Target, a ChrR-like cupin domain-containing protein from unclassified Candidatus Rokubacteria: MTDTPPSLFVDVAGRPWQERRPGIHWKVLWEEGDRRAVLMRYAPGAAIPRHRHLGDEQIFVLEGSVTDDTGTCTRGNYARRPPGCVHAVVSPGGALVLAIMTGGTEPVETVARDARHR

Starting binder, a 124-residue nanobody: QVQLQESGGGLVQAGGSLRLSCAASGRISGILIMGWFRQAPGKEREFVAAINWKDGSTYDADSVKGRFAISRDNAKNTVYLQMNSLKPEDTAVYYCAAIDLRLPFDDNDPYQYWGQGTQVTVSS

A model of the two together, with the target as the first chain:
């Protein structure tokens, strides 16, 4: 098997959580160029502002749920963000999510902040 | 452009029940998530419960699971928090809040709209 890449086995429990943004942590399971798989943990109320996916993202929800303006993905279910998808995501009750992605994301301008009332 | 108005707070003995209401008005068509938070004196505001306005899915904090239930009445644009088996540690100001994901939000606080709060006091 000298010219064939071997399987990759990952001890997920042995990897430390790393903070990606407020309330969101992840473990990188593997990364190769612009492709990666991560295990993401959302605290209740954690959110990702509007962004555009430059490549494909596939997610599987292990615990809890994640919601965007077009739907909710709950435990045991799958969602795909194709290239060009624009959304913001929130996890009102928290979540644990496996994500496999290519190409990353870029921020997208949103409606003015004065629409908020506090 | 969204107004949230809580009602139903008050004084209750431990073990009792209260039902909070949050009526939404204004440009509410974009609201996706409505939730309840609470803040006791000297403490950080904490999540209590939330509901997805469009599909009815609910989310509860562990501290209230089995005792509190969030629900909605779409005809009245109102969410409710039914609070049963109340304990003195549930004493707090309870706030209704809402998210419209199409609007900008702070990374630390995605809820853009907040009510004025309603006091719940549970006597021992």

The site spans strands and loops of the target. The nanobody's CDR3 covers target Ala47 to Pro49, Ala88 and Val90 and forms a salt bridge with target Arg21, while CDR1 and CDR2 lie around target Thr72 and Pro92. Numbering is sequential along each chain, not by an antibody scheme.

All structures and binding outcomes here come from computed models of the complex, not from measurement. Substitutions are always in the nanobody, and each design is made from and compared with the working design, the best so far.

## Design 1

Leu103 in CDR3 only grazes target Val111. What does Leu103→Val do?

Prediction: Binding is expected to stay about the same, and the starting binder remains the working design. Valine finds no steady contact, suggesting that leucine's light touch contributes little.

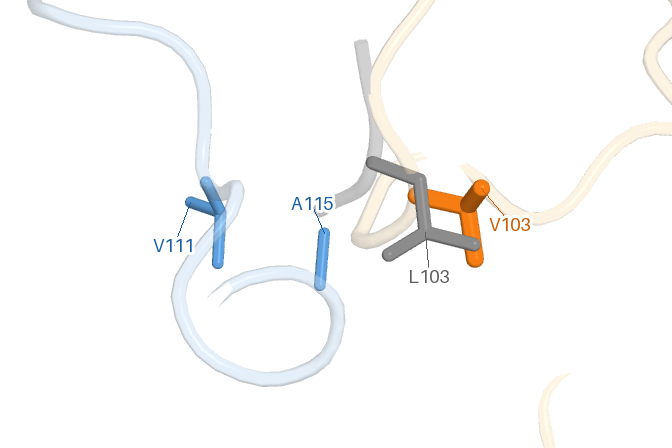
Leu103→Val near target Val111 and Ala115, with the old side chain gray, the new one orange and target residues blue. The close-ups each come from a single predicted structure, whose polar contacts are dashed; a bond that most other predictions lack is treated as absent in the text.

## Design 2

Asp107 in CDR3 forms the salt bridge with target Arg21. How does Asp107→Glu fare?

Prediction: It is predicted to bind better and becomes the working design. Glutamate keeps the salt bridge and also rests against target Pro22 and Pro49. Its extra methylene probably lets it meet the proline rings while still pairing with the arginine.

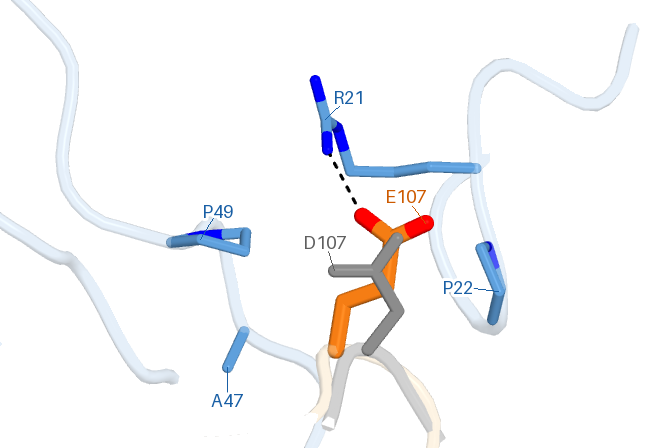
Asp107→Glu with target Arg21, Pro22, Ala47 and Pro49.

## Design 3

In CDR2, Asp55 brushes target Thr72 and Tyr59 lies against target Pro92 and Gly93. In CDR3, Pro104 meets target Thr110 and Asp109 has no steady contact. What follows from Asp55→Glu + Tyr59→Thr + Pro104→Asp + Asp109→Glu?

Prediction: The combination is predicted to bind better, and all four carry forward. Glu55 hydrogen-bonds to target Thr72, Thr59 retains only target Gly93, and Glu109 stays free. Asp104 forms a main-chain hydrogen bond with target Val111, plausibly helped by the backbone NH that proline lacks. Framework Phe47 also gains target Pro92 and Gly93. No single substitution can be credited.

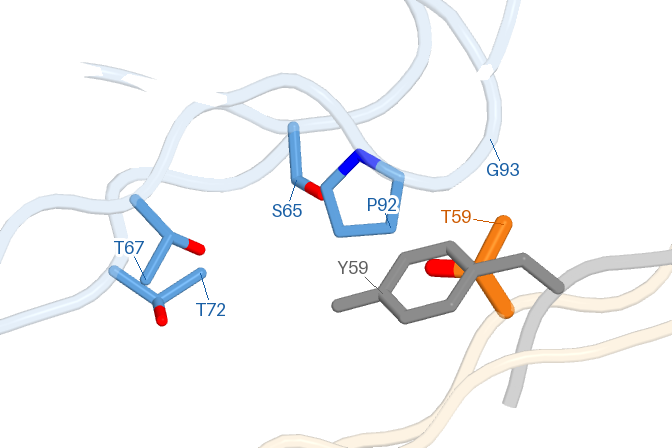
Tyr59→Thr with target Ser65, Thr67, Thr72, Pro92 and Gly93.

## Design 4

Glu55 bonds to target Thr72, Phe105 in CDR3 covers target Ala47, Ile48 and Pro49, and Glu107 engages target Arg21, Pro22 and Pro49. What about Glu55→Asp + Phe105→Ser + Glu107→Ser?

Prediction: This design is predicted to bind far worse and is dropped. Asp55 only skims target Thr72, Ser105 keeps just target Pro49, and Ser107 loses steady contact. The serines are probably too small to replace a nonpolar ring and a long charged side chain.

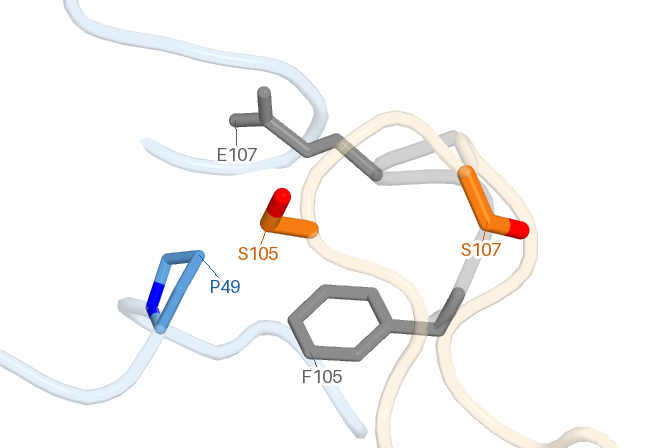
Phe105→Ser + Glu107→Ser near target Pro49, with the old binder laid onto the new pose.

## Design 5

Arg102 in CDR3 shares a main-chain hydrogen bond with target Val111. What happens with Arg102→Leu?

Prediction: The nanobody is predicted to bind far worse, so arginine stays. Leucine only brushes target Arg50, Asp69, Val111 and Arg116, and binder positions 102 and 104 both lose their backbone bonds to target Val111. The side chain may help set the loop's shape, even though the backbone makes the bond.

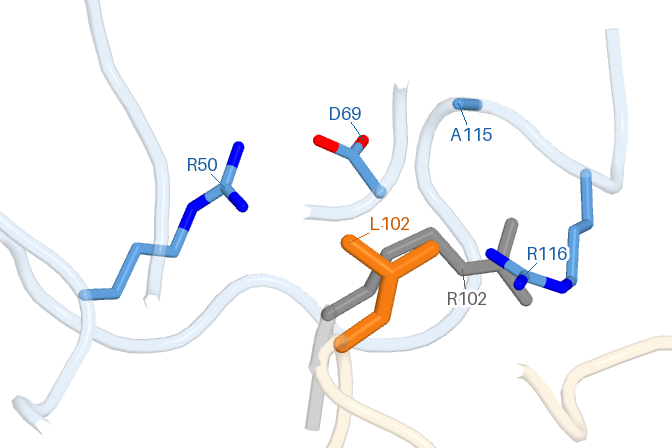
Arg102→Leu with target Arg50, Asp69, Ala115 and Arg116.

## Design 6

Leu101 in CDR3 nestles against target Asp68, Ala88, Val89 and Val90, Glu55 bonds to target Thr72, and Glu109 has no steady partner. How does Glu55→Gly + Leu101→Phe + Glu109→Val compare?

Prediction: Far worse binding is predicted, and none is kept. The pose shifts, Phe101 holds only target Ala88 and Val90, and neither Gly55 nor Val109 makes steady contact. The ring may fit poorly where leucine sits, though the lost hydrogen bond could also matter.

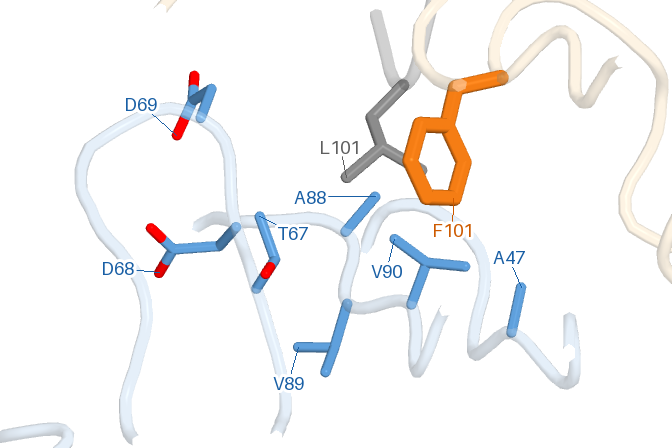
Leu101→Phe with target residues including Asp68, Ala88, Val89 and Val90.

## Design 7

Trp53 in CDR2 has no lasting contact with the target. Does Trp53→Val matter?

Prediction: Modelled binding is essentially unchanged, and the working design stands. Valine makes no steady contact either, so this side chain probably contributes little to the interface.

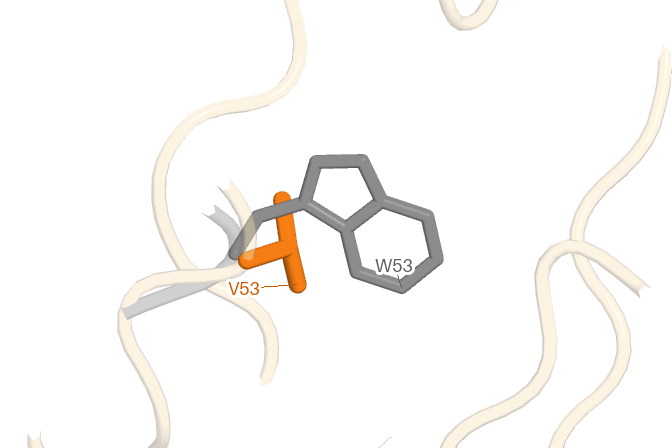
Trp53→Val, with no target residue close enough to draw.

## Design 8

Leu101 sits against target Asp68 and Ala88 to Val90, Glu109 is free, and Tyr111 in CDR3 grazes target Gly45 and Pro92. What comes of Leu101→Tyr + Glu109→Ile + Tyr111→Phe?

Prediction: It is predicted to bind far worse and is set aside. No reliable pose emerges, so contacts cannot explain the result. An aromatic ring at binder position 101 is again a suspect, though never tested alone.

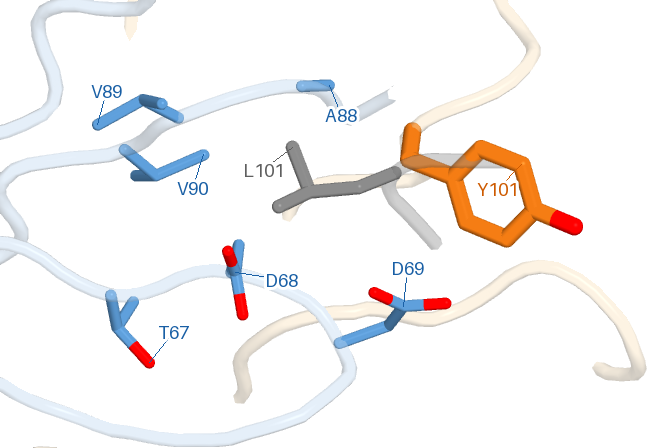
Leu101→Tyr with target Thr67, Asp68, Asp69, Ala88, Val89 and Val90.

## Design 9

Trp53 has no steady partner, Glu55 bonds to target Thr72, and Ile99 in CDR3 leans on target Val90. What does Trp53→Val + Glu55→Asp + Ile99→Leu do?

Prediction: This version is predicted to bind better and becomes the working design. Asp55 and Leu99 keep their predecessors' partners, Val53 stays free, and Thr59 gains target Pro92. Since Trp53→Val alone is neutral, leucine's different branching or aspartate's shorter reach may improve the fit, but the contacts do not settle it.

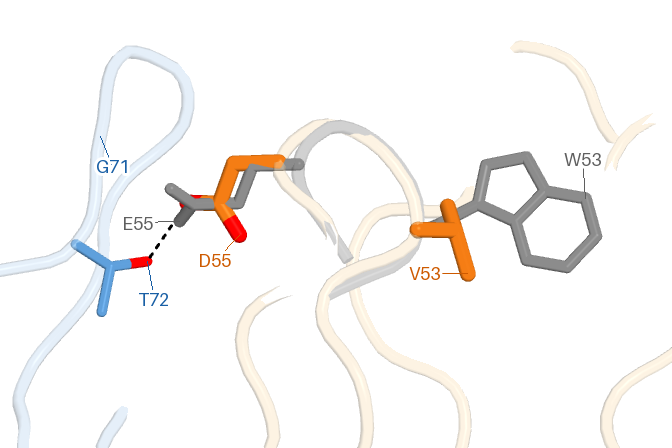
Glu55→Asp + Trp53→Val with target Gly71 and Thr72.

## Design 10

Thr59 touches target Pro92 and Gly93, Asp104 has its backbone bond to target Val111, and Asn108 in CDR3 meets target Pro22. How does Thr59→Tyr + Asp104→Pro + Asn108→Asp fare?

Prediction: It is predicted to bind about as well, and the working design is unchanged. Tyr59 and Asp108 keep the same partners, while Pro104 just skims target Thr110. Asn52 and Asp55 lose their bonds to target Thr72. The contacts do not explain why these losses cost so little.

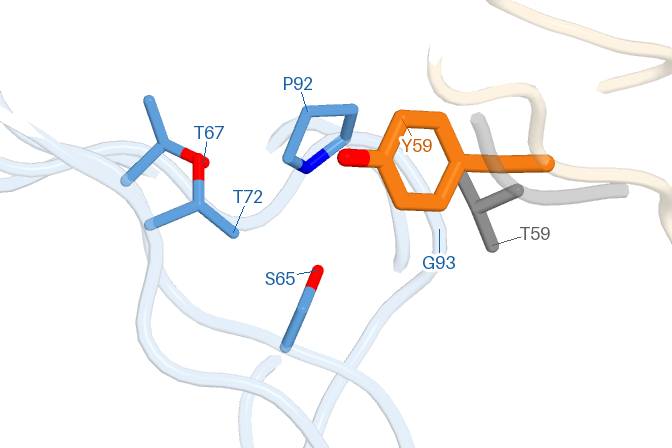
Thr59→Tyr with target Ser65, Thr67, Thr72, Pro92 and Gly93.

## Design 11

Ile28 in CDR1 has no steady contact, Arg102 now only brushes target Asp69, and Phe105 covers target Ala47 to Pro49. What about Ile28→Thr + Arg102→Ser + Phe105→Ser?

Prediction: Predicted binding is far worse, and the design is discarded. The nanobody adopts a different pose in which none of the new residues holds the target. Losing the phenylalanine ring, the arginine or both probably unseats CDR3.

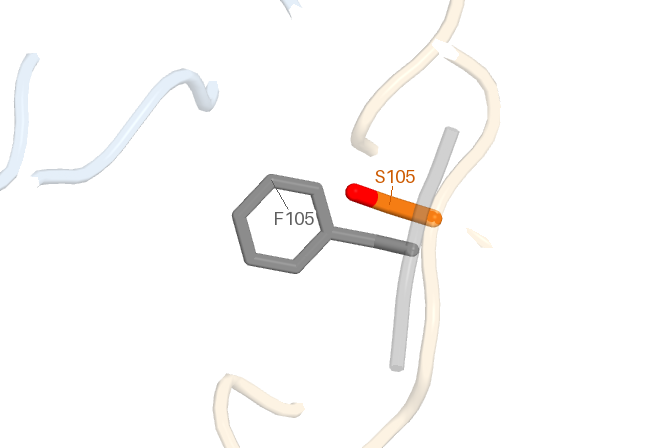
Phe105→Ser, with the old binder laid onto the new pose and no target residue close enough to draw.

## Design 12

Ile33 in CDR1 rests on target Pro92, Asp55 bonds to target Thr72, Leu103 grazes target Val111 and Asp114, and Glu107 pairs with target Arg21. What follows from Ile33→Val + Asp55→Tyr + Leu103→Tyr + Glu107→Leu?

Prediction: The result is predicted to bind far worse and is not kept. Its pose is too uncertain to read. Leucine cannot form the salt bridge, which is one plausible cause among the four substitutions.

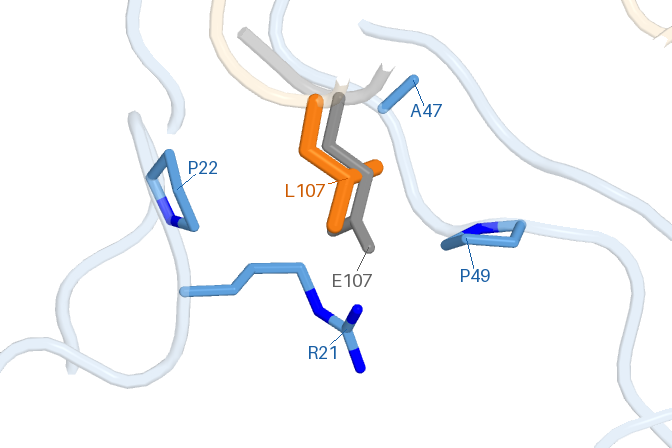
Glu107→Leu with target Arg21, Pro22, Ala47 and Pro49.

## Design 13

Phe105 lies across target Ala47, Ile48 and Pro49. What does Phe105→Gly do on its own?

Prediction: With glycine the nanobody is predicted to bind far worse, so phenylalanine stays. Gly105 makes no steady contact, the pose shifts, and Asn52 and Asp55 lose their bonds to target Thr72. The ring likely anchors CDR3 by burying this nonpolar patch, and glycine may also loosen the loop.

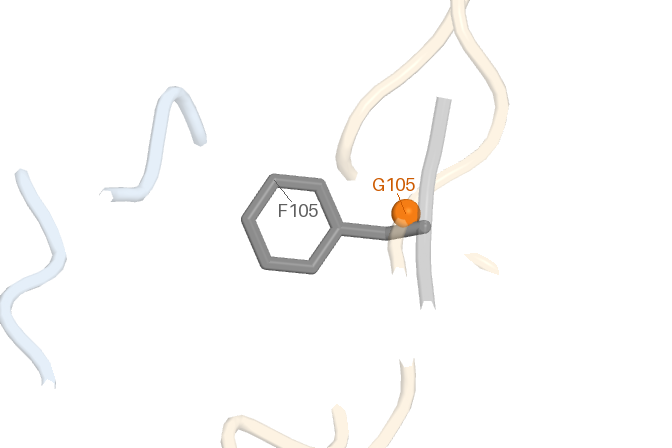
Phe105→Gly, with the old binder laid onto the new pose and no target residue near enough to show.

## Design 14

Thr59 meets target Pro92 and Gly93, Asp104 bonds to the backbone of target Val111, and Gln112 in CDR3 lies against target Arg113. How does Thr59→Tyr + Asp104→Pro + Gln112→Asn compare?

Prediction: It is predicted to bind worse and is dropped. Tyr59 keeps both partners, Pro104 trades the backbone bond for contact with target Ala112, and Asn112 has no steady partner. Asn52 and Asp55 again lose their bonds to target Thr72. Design 10 tolerates the first two substitutions, which points to asparagine's shorter reach, although that design also carries Asn108→Asp.

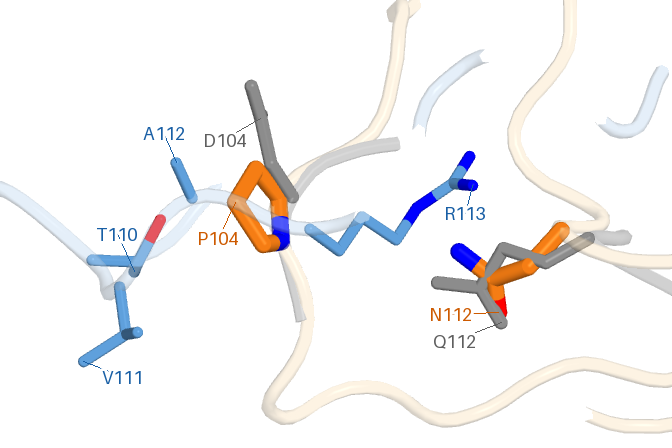
Asp104→Pro + Gln112→Asn with target Thr110, Val111, Ala112 and Arg113.

## Design 15

Arg27 in CDR1 has no steady contact, Leu101 fits against target Asp68 and Ala88 to Val90, and Leu103 skims target Val111 and Asp114. What happens with Arg27→Trp + Leu101→Phe + Leu103→Tyr?

Prediction: Far worse binding is predicted, and the working design stands. With no dependable pose, the cause is uncertain, but the result fits the idea that a ring is too bulky at binder position 101.

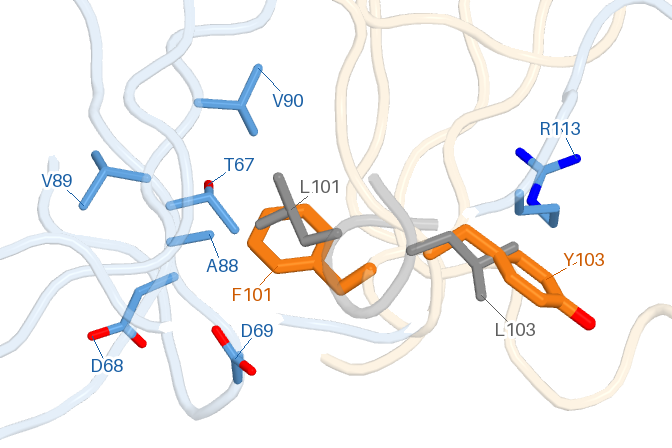
Leu101→Phe + Leu103→Tyr with target residues including Asp68, Ala88, Val89, Val90 and Arg113.

## Design 16

Asp55 bonds to target Thr72, Leu103 brushes target Val111 and Asp114, and Glu107 engages target Arg21, Pro22 and Pro49. What comes of Asp55→Gly + Leu103→Pro + Glu107→Asp?

Prediction: This design is predicted to bind far worse and is set aside. In a shifted pose, Gly55 loses contact, Pro103 meets target Thr110 and Ala112, and Asp107 keeps the salt bridge but gives up target Pro49. Glycine and proline may reshape their loops, adding to the cost of the shorter acid.

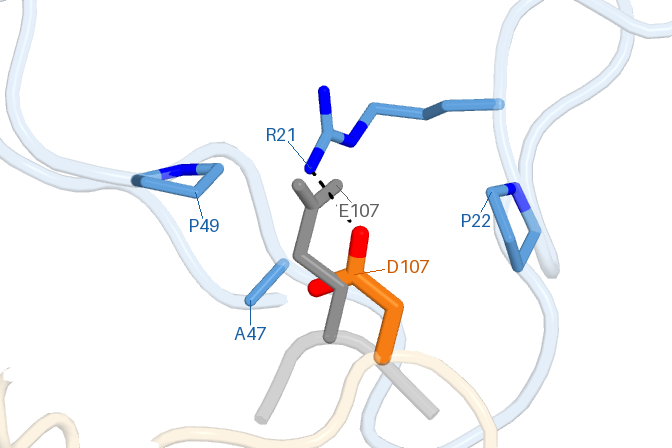
Glu107→Asp with target Arg21, Pro22, Ala47 and Pro49.

## Design 17

Asp55 bonds to target Thr72, Thr59 touches target Pro92 and Gly93, Phe105 covers target Ala47 to Pro49, and Gln112 meets target Arg113. What about Asp55→His + Thr59→His + Phe105→Leu + Gln112→Tyr?

Prediction: The nanobody is predicted to bind far worse, and none carries forward. No trustworthy pose is available to explain it. Leucine may not match the ring's broad surface, but three other contact residues change too.

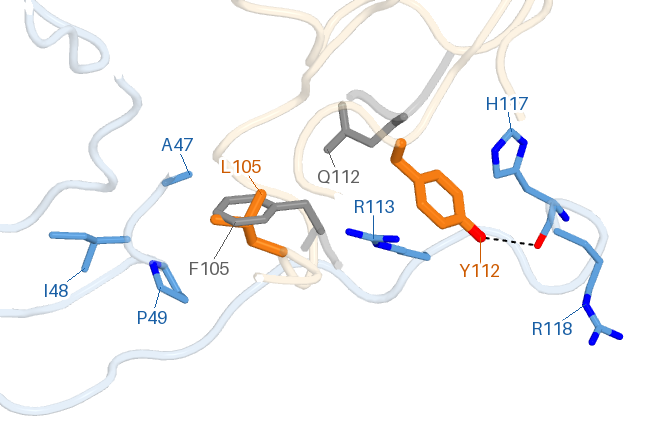
Phe105→Leu + Gln112→Tyr with target Ala47, Ile48, Pro49, Arg113, His117 and Arg118.

## Design 18

Asn52 in CDR2 bonds to target Thr72. In CDR3, Leu99 leans on target Val90, Glu107 pairs with target Arg21, and Pro110 rests on target Ala47. How does Asn52→His + Leu99→Pro + Glu107→Leu + Pro110→Ile fare?

Prediction: It is predicted to bind far worse and is discarded. The nanobody cannot be placed with confidence. Removing the charge while adding one proline and deleting another could disrupt both the salt bridge and the shape of CDR3.

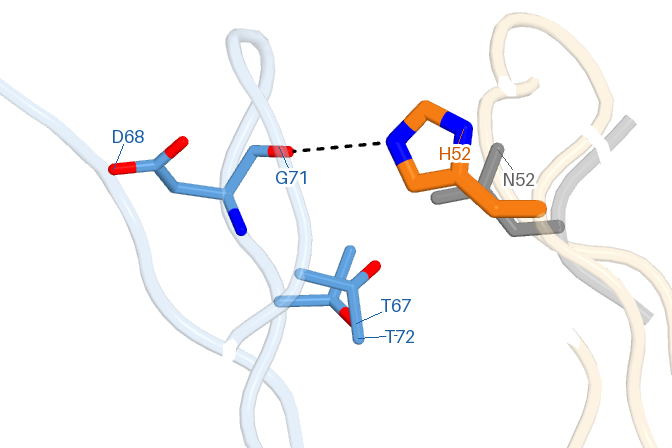
Asn52→His with target Thr67, Asp68, Gly71 and Thr72.

## Which design comes out best?

Design 9 is predicted to bind far better than the start, with a confidently modelled interface. It carries Trp53→Val + Tyr59→Thr + Ile99→Leu + Pro104→Asp + Asp107→Glu + Asp109→Glu, with position 55 back at its original aspartate.

Final sequence: QVQLQESGGGLVQAGGSLRLSCAASGRISGILIMGWFRQAPGKEREFVAAINVKDGSTTDADSVKGRFAISRDNAKNTVYLQMNSLKPEDTAVYYCAALDLRLDFDENEPYQYWGQGTQVTVSS

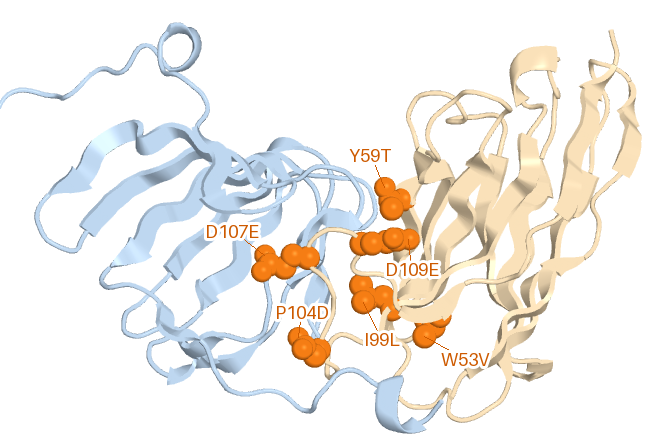
The final complex, with the target pale blue, the binder pale orange and side chains that differ from the start as orange spheres.

## What does this target want from a binder?

The predictions favor a CDR3 with Phe105 over target Ala47 to Pro49, and Glu107 pairing with target Arg21 while reaching target Pro22 and Pro49. They also favor arginine over leucine at binder position 102, perhaps for loop shape. Single substitutions support all three choices.

Evidence from combinations favors aliphatic Leu99 and Leu101 around target Val90, and Gln112 against target Arg113. The best design also has small polar CDR2 residues bonding to target Thr72 and a backbone bond from Asp104 to target Val111, though several of these bonds can go with little predicted cost. Binder positions 53 and 103 tolerate valine.

The predictions argue against shrinking Phe105, shortening or neutralizing Glu107 and, less certainly, placing an aromatic ring at binder position 101 or proline at 99 or 103.